A minibinder against a cyanobacterial DUF1508 domain

The binder covers a largely β-stranded surface of a DUF1508 domain-containing protein from Cyanophyceae, where aliphatic side chains lie among charged residues and loops. It has 77 residues and presents a helix and a short strand to this surface. All structures and outcomes here are computed predictions, untested at the bench.

Target sequence: MPDKIHLILHLGEKLDHLLIVMHRENQGWLFRLVDSEGKILQEQTGFKQAIAAEEQGKQWLSEYLYSL

Starting binder: MEIRIKSIKQLRLVVLAILQALGESEEKKRLKKRYERVVEEMKKNPKNAKKYEEELREILNELIKLSGSEFVVKDLQ

Folding the sequences together gives this model.
């Protein structure tokens, strides 16, 4: 039974996007990329460690921002 | 937890994201309603940015207490 959600928030200087890393019961660790309006642009679940979700999420966000 | 939030736009997005992430509870429902009211008021009267920033920071503090988690806010780099 999950009692707490552990959040890791990454904010860029423009703050047009937010990367969230959290744990959820039955989904494991996940990252979620959110745009400036709160829309979920990308989410991947099933990571066994918070750091794995964080590293993958940072890479995805970085590539997304540079692909403009 | 150290949070370096410098604008009301940033603060609003952080509060919304935490509301979306947390599980349901009566305390969360009250904070969500309060957040929604603040956002509605900001649309009606955007000149009062300092007042709305203060209220959003209060909501954030309550959400941090509710979560019982340590939040880490980092630059993308």
């Amino acid at each position: 039974m999950p009692d707490k959600i552990h959040l890791i928030l990454h904010l860029g200087e423009k703050l047009d996007h937010l990367l969230i890393v959290m744990h959820r019961e039955n989904q494991g660790w996940l990252f979620r990329l959110v745009d400036s309006e709160g829309k979920i642009l990308q989410e991947q679940t099933g990571f066994k460690q918070a750091i794995a979700a964080e590293e993958q999420g940072k890479q995805w966000l970085s590539e997304y921002l540079y692909s403009l | 937890m150290e949070i370096r939030i410098k604008s009301i736009k940033q603060l609003r997005l952080v509060v919304l994201a935490i509301l979306q992430a947390l599980g349901e509870s009566e305390e969360k429902k009250r904070l969500k309603k309060r957040y929604e009211r603040v956002v509605e008021e900001m649309k009606k009267n955007p000149k009062n940015a300092k007042k709305y920033e203060e209220e959003l920071r209060e909501i954030l503090n309550e959400l941090i207490k509710l979560s019982g988690s340590e939040f880490v806010v980092k630059d993308l780099q």

At the outset, the binder's first helix lies across target L7, L18, I20 and M22 and reaches the loop around target S36. Its C-terminal strand runs beside target L9. Each mutant is built on the best design so far, the incumbent, and judged against it. Substitutions are always in the binder.

The predicted effect of G68E/S69V/E70Y on binding is neutral. This loop previously had little hold on the target. Now E68 and Y70 make backbone hydrogen bonds with target I5, Y70 also pairs with target L7, and V69 rests against target I5. Binder Q20 gains a hydrogen bond to target R32, but R12 loses its bond to target S36. Gains and losses may cancel, and the starting design stays.

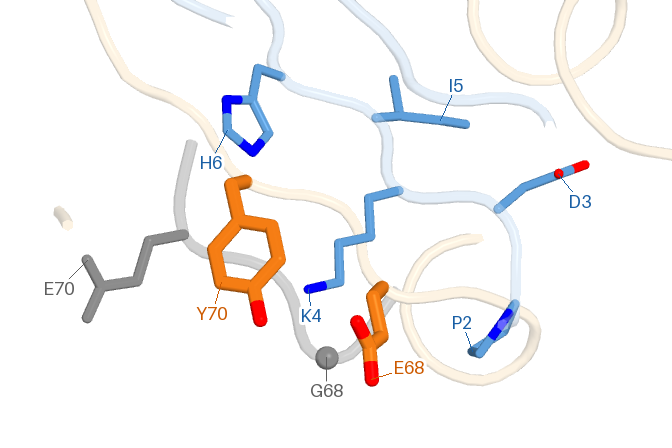
E70Y and G68E near target P2, D3, K4, I5 and H6, with old side chains gray, new ones orange and target residues blue. The close-ups each come from a single predicted structure, whose polar contacts are dashed; only those that persist from model to model count as bonds in the text.

K74R leaves the modelled complex about as stable as before. The lysine pairs its backbone with target L9 and forms a salt bridge with target E54. Arginine keeps the charge but loses the bridge, and pairs with target H10 instead. That salt bridge seems dispensable.

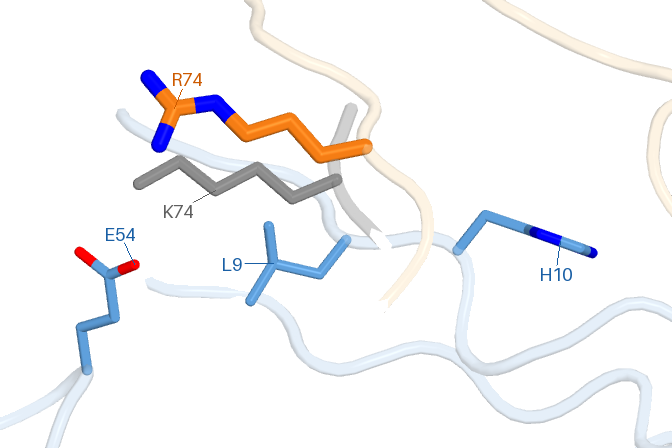
K74R with target L9, H10 and E54.

With L16Y on the binder, predicted binding is flat. Leucine only grazes target E37 and G38, whereas the larger tyrosine settles against G38, where the absence of a side chain leaves room for a ring. However, binder R12 and Q20 lose their hydrogen bonds to that loop's backbone, perhaps offsetting the gain.

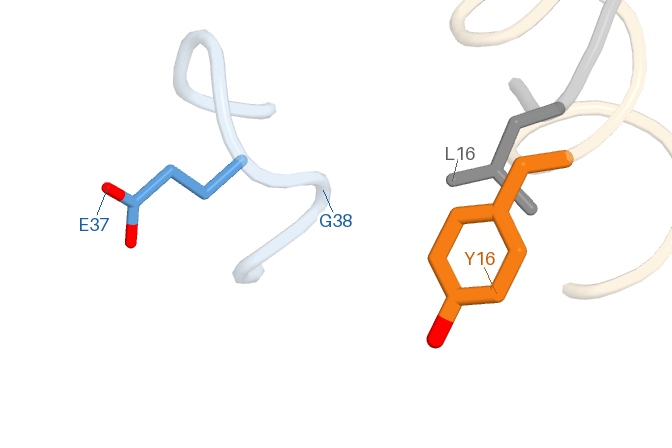
L16Y beside target E37 and G38.

Of the incumbent and K9Q/Q20F/D75Y, the better predicted binder is the incumbent. The mutant cannot be placed reliably on the target, so there are no new contacts to read. Binder K9 and D75 were only lightly engaged, while Q20 donated a hydrogen bond to the backbone of target G38, which phenylalanine cannot do. That is a plausible cost, though the three substitutions cannot be separated.

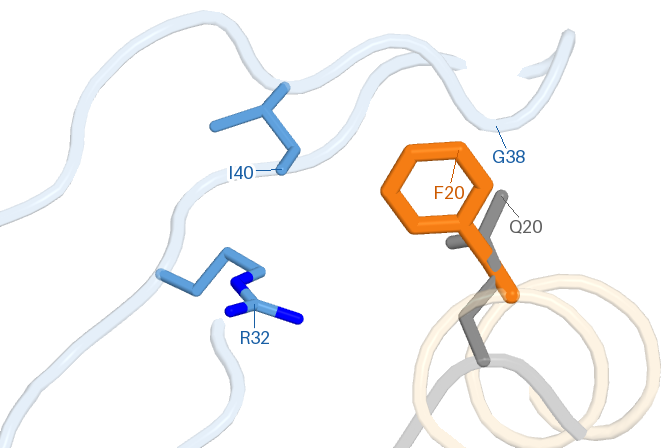
Q20F with target R32, G38 and I40.

Under K74L, the interaction is expected to be essentially unaffected. The salt bridge to target E54 goes again. Leucine lies against target L7 and L9, and its backbone pairs with target I8 and H10. With lysine, arginine and leucine faring alike, backbone pairing probably matters more here than the side chain.

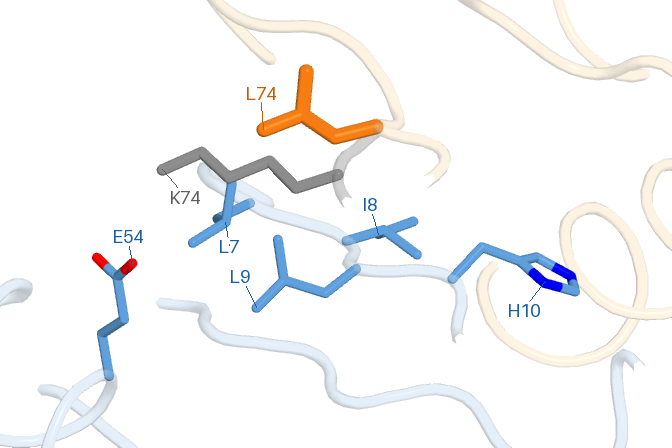
K74L with target L7, I8, L9, H10 and E54.

The computed effect of L16F is neutral. Like tyrosine, phenylalanine turns a glancing contact into packing against target G38, and the same hydrogen bonds from binder R12 and Q20 disappear. Binder A17 also leaves target I20. With or without a hydroxyl, a ring here appears merely to trade contacts, and the starting design remains the incumbent.

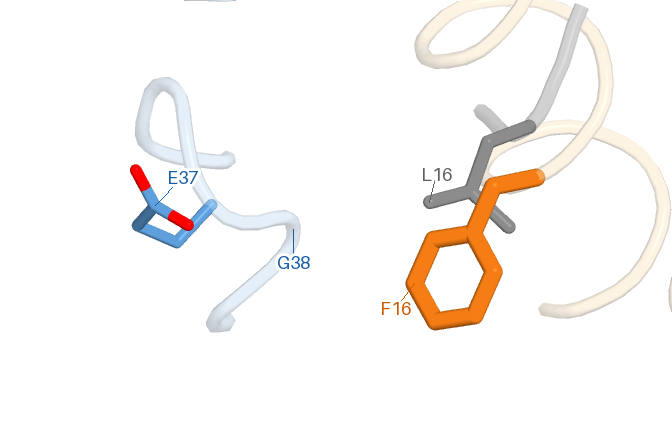
L16F beside target E37 and G38.

A21F/G68E/F71L is predicted to destabilize the complex. Binder A21 sits against target M22 and hydrogen-bonds through its backbone to target R24. Phenylalanine keeps both and extends to target D3, I5 and the rest of R24. Residue 71 exchanges target L7 for I5 and I8, and E68 finds no lasting partner. The broader contact does not explain the loss, and no single substitution can be blamed.

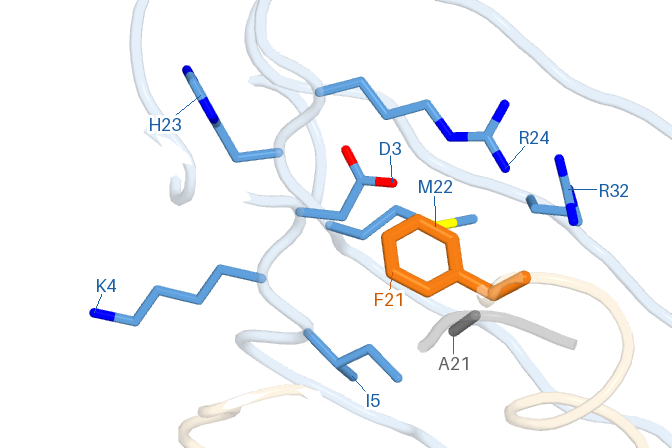
A21F among target D3, K4, I5, M22, H23, R24 and R32.

K9R/S67Q/V72K raises predicted binding, and all three substitutions are carried forward. Binder K9 only brushed target L15, but arginine forms a salt bridge with target E37. Where S67 had no steady partner, the longer glutamine lies against target K4 and I5 and hydrogen-bonds to the I5 backbone. V72 was loosely beside target L7 and I8, while K72 pairs its backbone with I8. Binder Q20 also gains a bond to target R32.

The strand now sits differently, with binder K74 paired to target I8 and binder L76 to target H10. Better pairing may contribute, but the credit belongs to the three substitutions together.

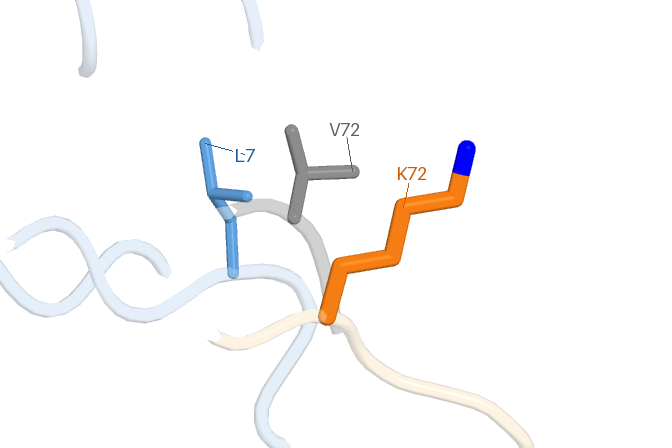
V72K beside target L7.

Between the new incumbent and I18W/K72S/L76V, the prediction favors the incumbent. Binder I18 touches target I5 and I8, whereas the bulkier tryptophan keeps only I5. S72 and V76 disengage, giving up backbone bonds to target I8 and H10. Binder Q67 and K74 lose hydrogen bonds too, and L22 leaves target I5, while L16 gains contact with target G38. The strand appears to peel away, though which substitution starts this is unclear.

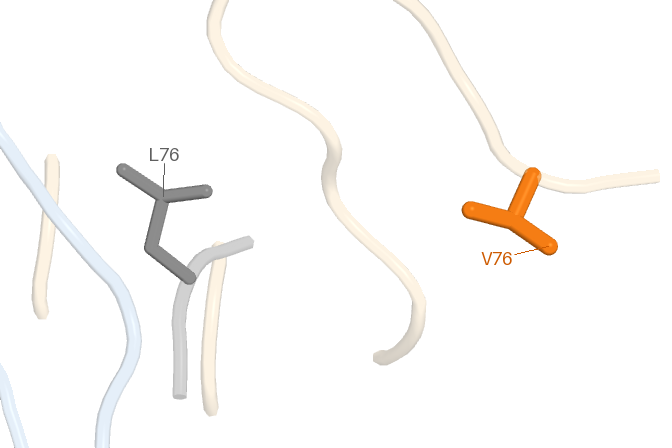
L76V, with the old binder laid onto the new pose and no target residue close enough to draw.

Under F71T, the modelled interaction is about the same. The phenyl ring contacts target I5, H6 and I8, while threonine only skims I5. Losing so much packing at no evident cost suggests that the ring is not essential in this design. The incumbent keeps F71.

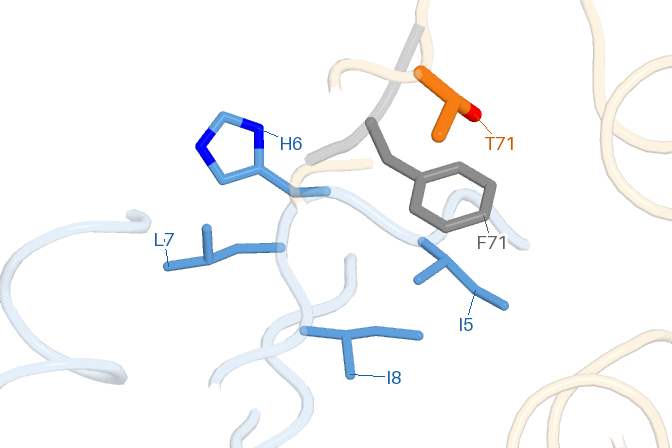
F71T with target I5, H6, L7 and I8.

The predicted effect of L16V is a reduction in binding. Leucine lightly touches target E37 and G38, and valine just G38, a difference too small to explain much. Since both aromatic residues were tolerated earlier, valine may be too short, or its β-branch may sit poorly in the helix.

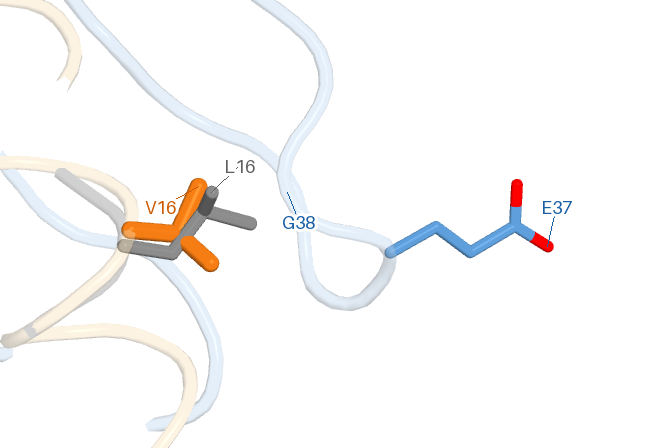
L16V beside target E37 and G38.

L76E strongly stabilizes the modelled complex and becomes the incumbent. Leucine lay against target L9 and paired its backbone with target H10. Glutamate keeps that pairing, contacts target L11 and K58, and forms a salt bridge with K58. Binder R4 and V73 also gain contacts with target H10. The charge pair probably anchors the end of the strand, apparently outweighing repulsion from nearby target E54. As a lone substitution, it can take the credit.

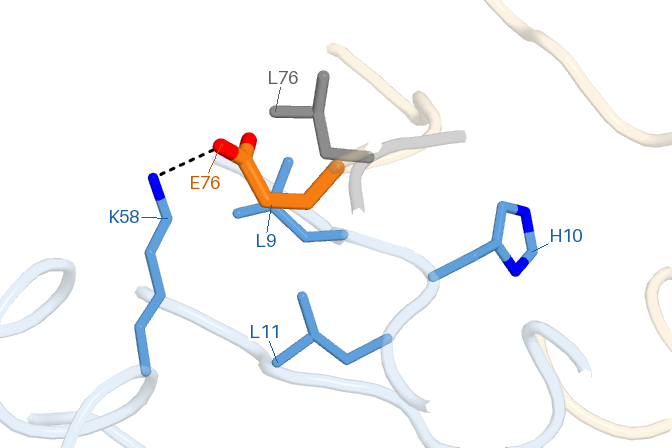
L76E with target L9, H10, L11 and K58.

With E70D, computed binding is flat. Both acids make only fleeting contact with target I5, so shortening the side chain changes little at the interface. E70 stays.

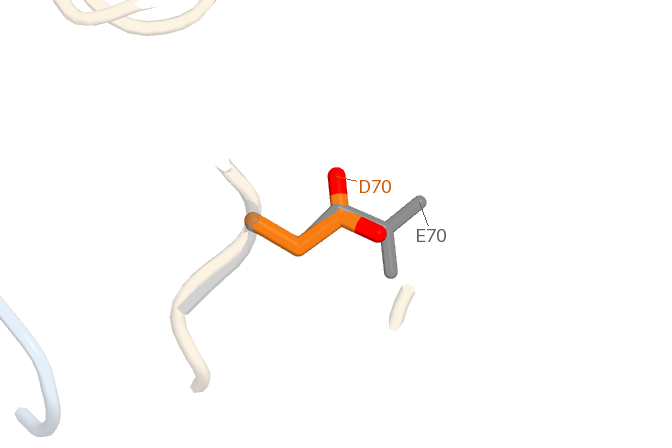
E70D, with no target residue close enough to draw.

Of the incumbent and F71Q, the incumbent is by far the better predicted binder. The ring rests on target I5 and H6, while glutamine moves to target P2. Binder K72 loses its backbone bond to target I8, and V73 leaves I8 and H10, as binder M1 and I3 move against I8. Threonine was tolerated before L76E, so losing the ring is unlikely to be the whole explanation. A long, flexible polar side chain may unsettle the entry to the strand in a way that compact threonine does not.

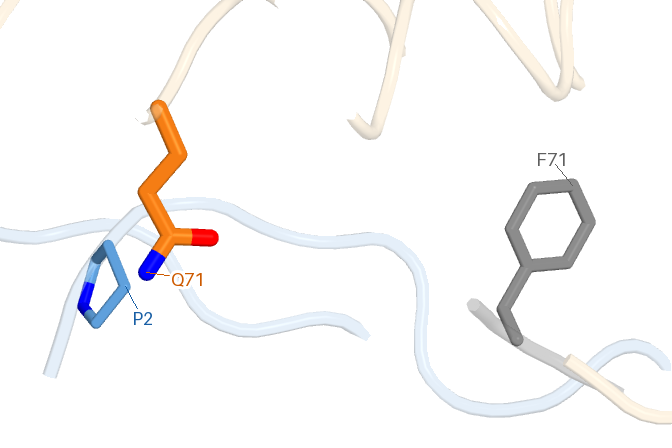
F71Q near target P2, with the old binder laid onto the new pose.

Under G23P/E55L/Q77N, the interaction is predicted to be favored, and this mutant takes over. Binder positions 23 and 55 have no steady target contact before or after, and residue 77 touches target L15 as either amide. The contacts do not account for the gain. Proline might stiffen the loop after the first helix, and leucine might help the binder's own fold, but both ideas are conjecture.

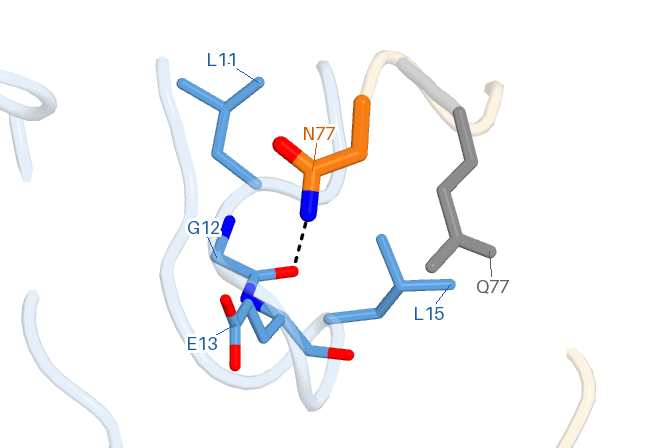
Q77N with target L11, G12, E13 and L15.

The predicted effect of Q10I/A17W/I18L is a large reduction in binding, and no trustworthy docking emerges. In the incumbent, Q10 lies against target H10 and hydrogen-bonds to the backbone of target L15, A17 meets target I20, and I18 contacts target I5 and I8. Isoleucine cannot make that side-chain hydrogen bond, tryptophan may crowd a spot that suits alanine, and leucine alters the packing shape. Any of these could contribute.

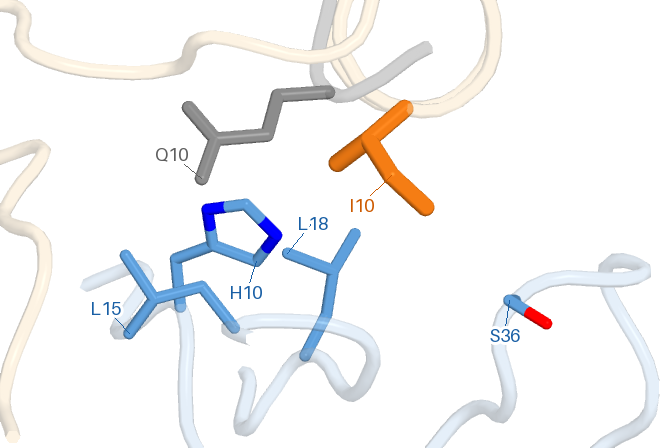
Q10I with target H10, L15, L18 and S36.

The best design overall carries K9R, G23P, E55L, S67Q, V72K, L76E and Q77N. It is predicted to bind far better than the start, with a confidently modelled interface.

Final binder: MEIRIKSIRQLRLVVLAILQALPESEEKKRLKKRYERVVEEMKKNPKNAKKYEELLREILNELIKLQGSEFKVKDEN

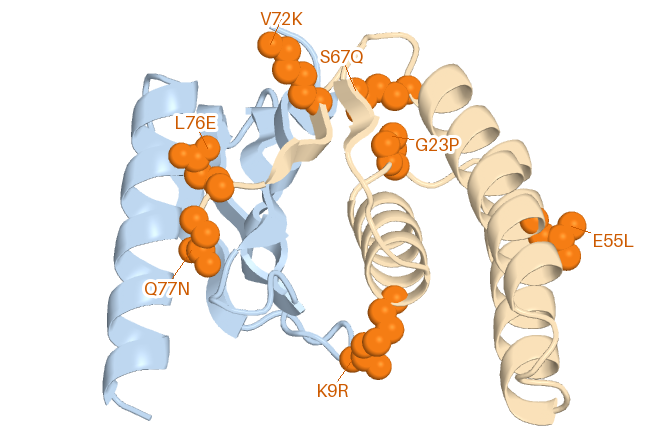
The final complex, with the target pale blue, the binder pale orange and side chains that differ from the start as orange spheres.

For this target, the predictions favor a strand paired along its exposed backbone and a helix laid over its hydrophobic face. Binder residues 72, 74 and 76 pair with target I8 and H10, with V73 packed alongside. Position 74 accepted basic and aliphatic side chains in the starting design. The clearest preference is for glutamate at 76, within reach of target K58. Ahead of the strand, Q67 and F71 cover the region around target I5. Position 71 tolerates threonine in one background but fares very poorly with glutamine in another. The R9 salt bridge is not a feature of the final interface, so it is a doubtful anchor.

On the helix, the favored design keeps aliphatic L13, V14 and I18 against target L18, I5 and I8, and small A17 and A21 against target I20 and M22. Polar Q10, R12 and Q20 hydrogen-bond to the backbone of target loops. At binder position 16, leucine or an aromatic residue is preferred to valine. The predictions also argue for caution with large rings at 17, 18, 20 and 21, although each was tried only alongside other substitutions. Above all, they disfavor changes that loosen the strand pairing, and extra contacts alone give no assurance of better predicted binding.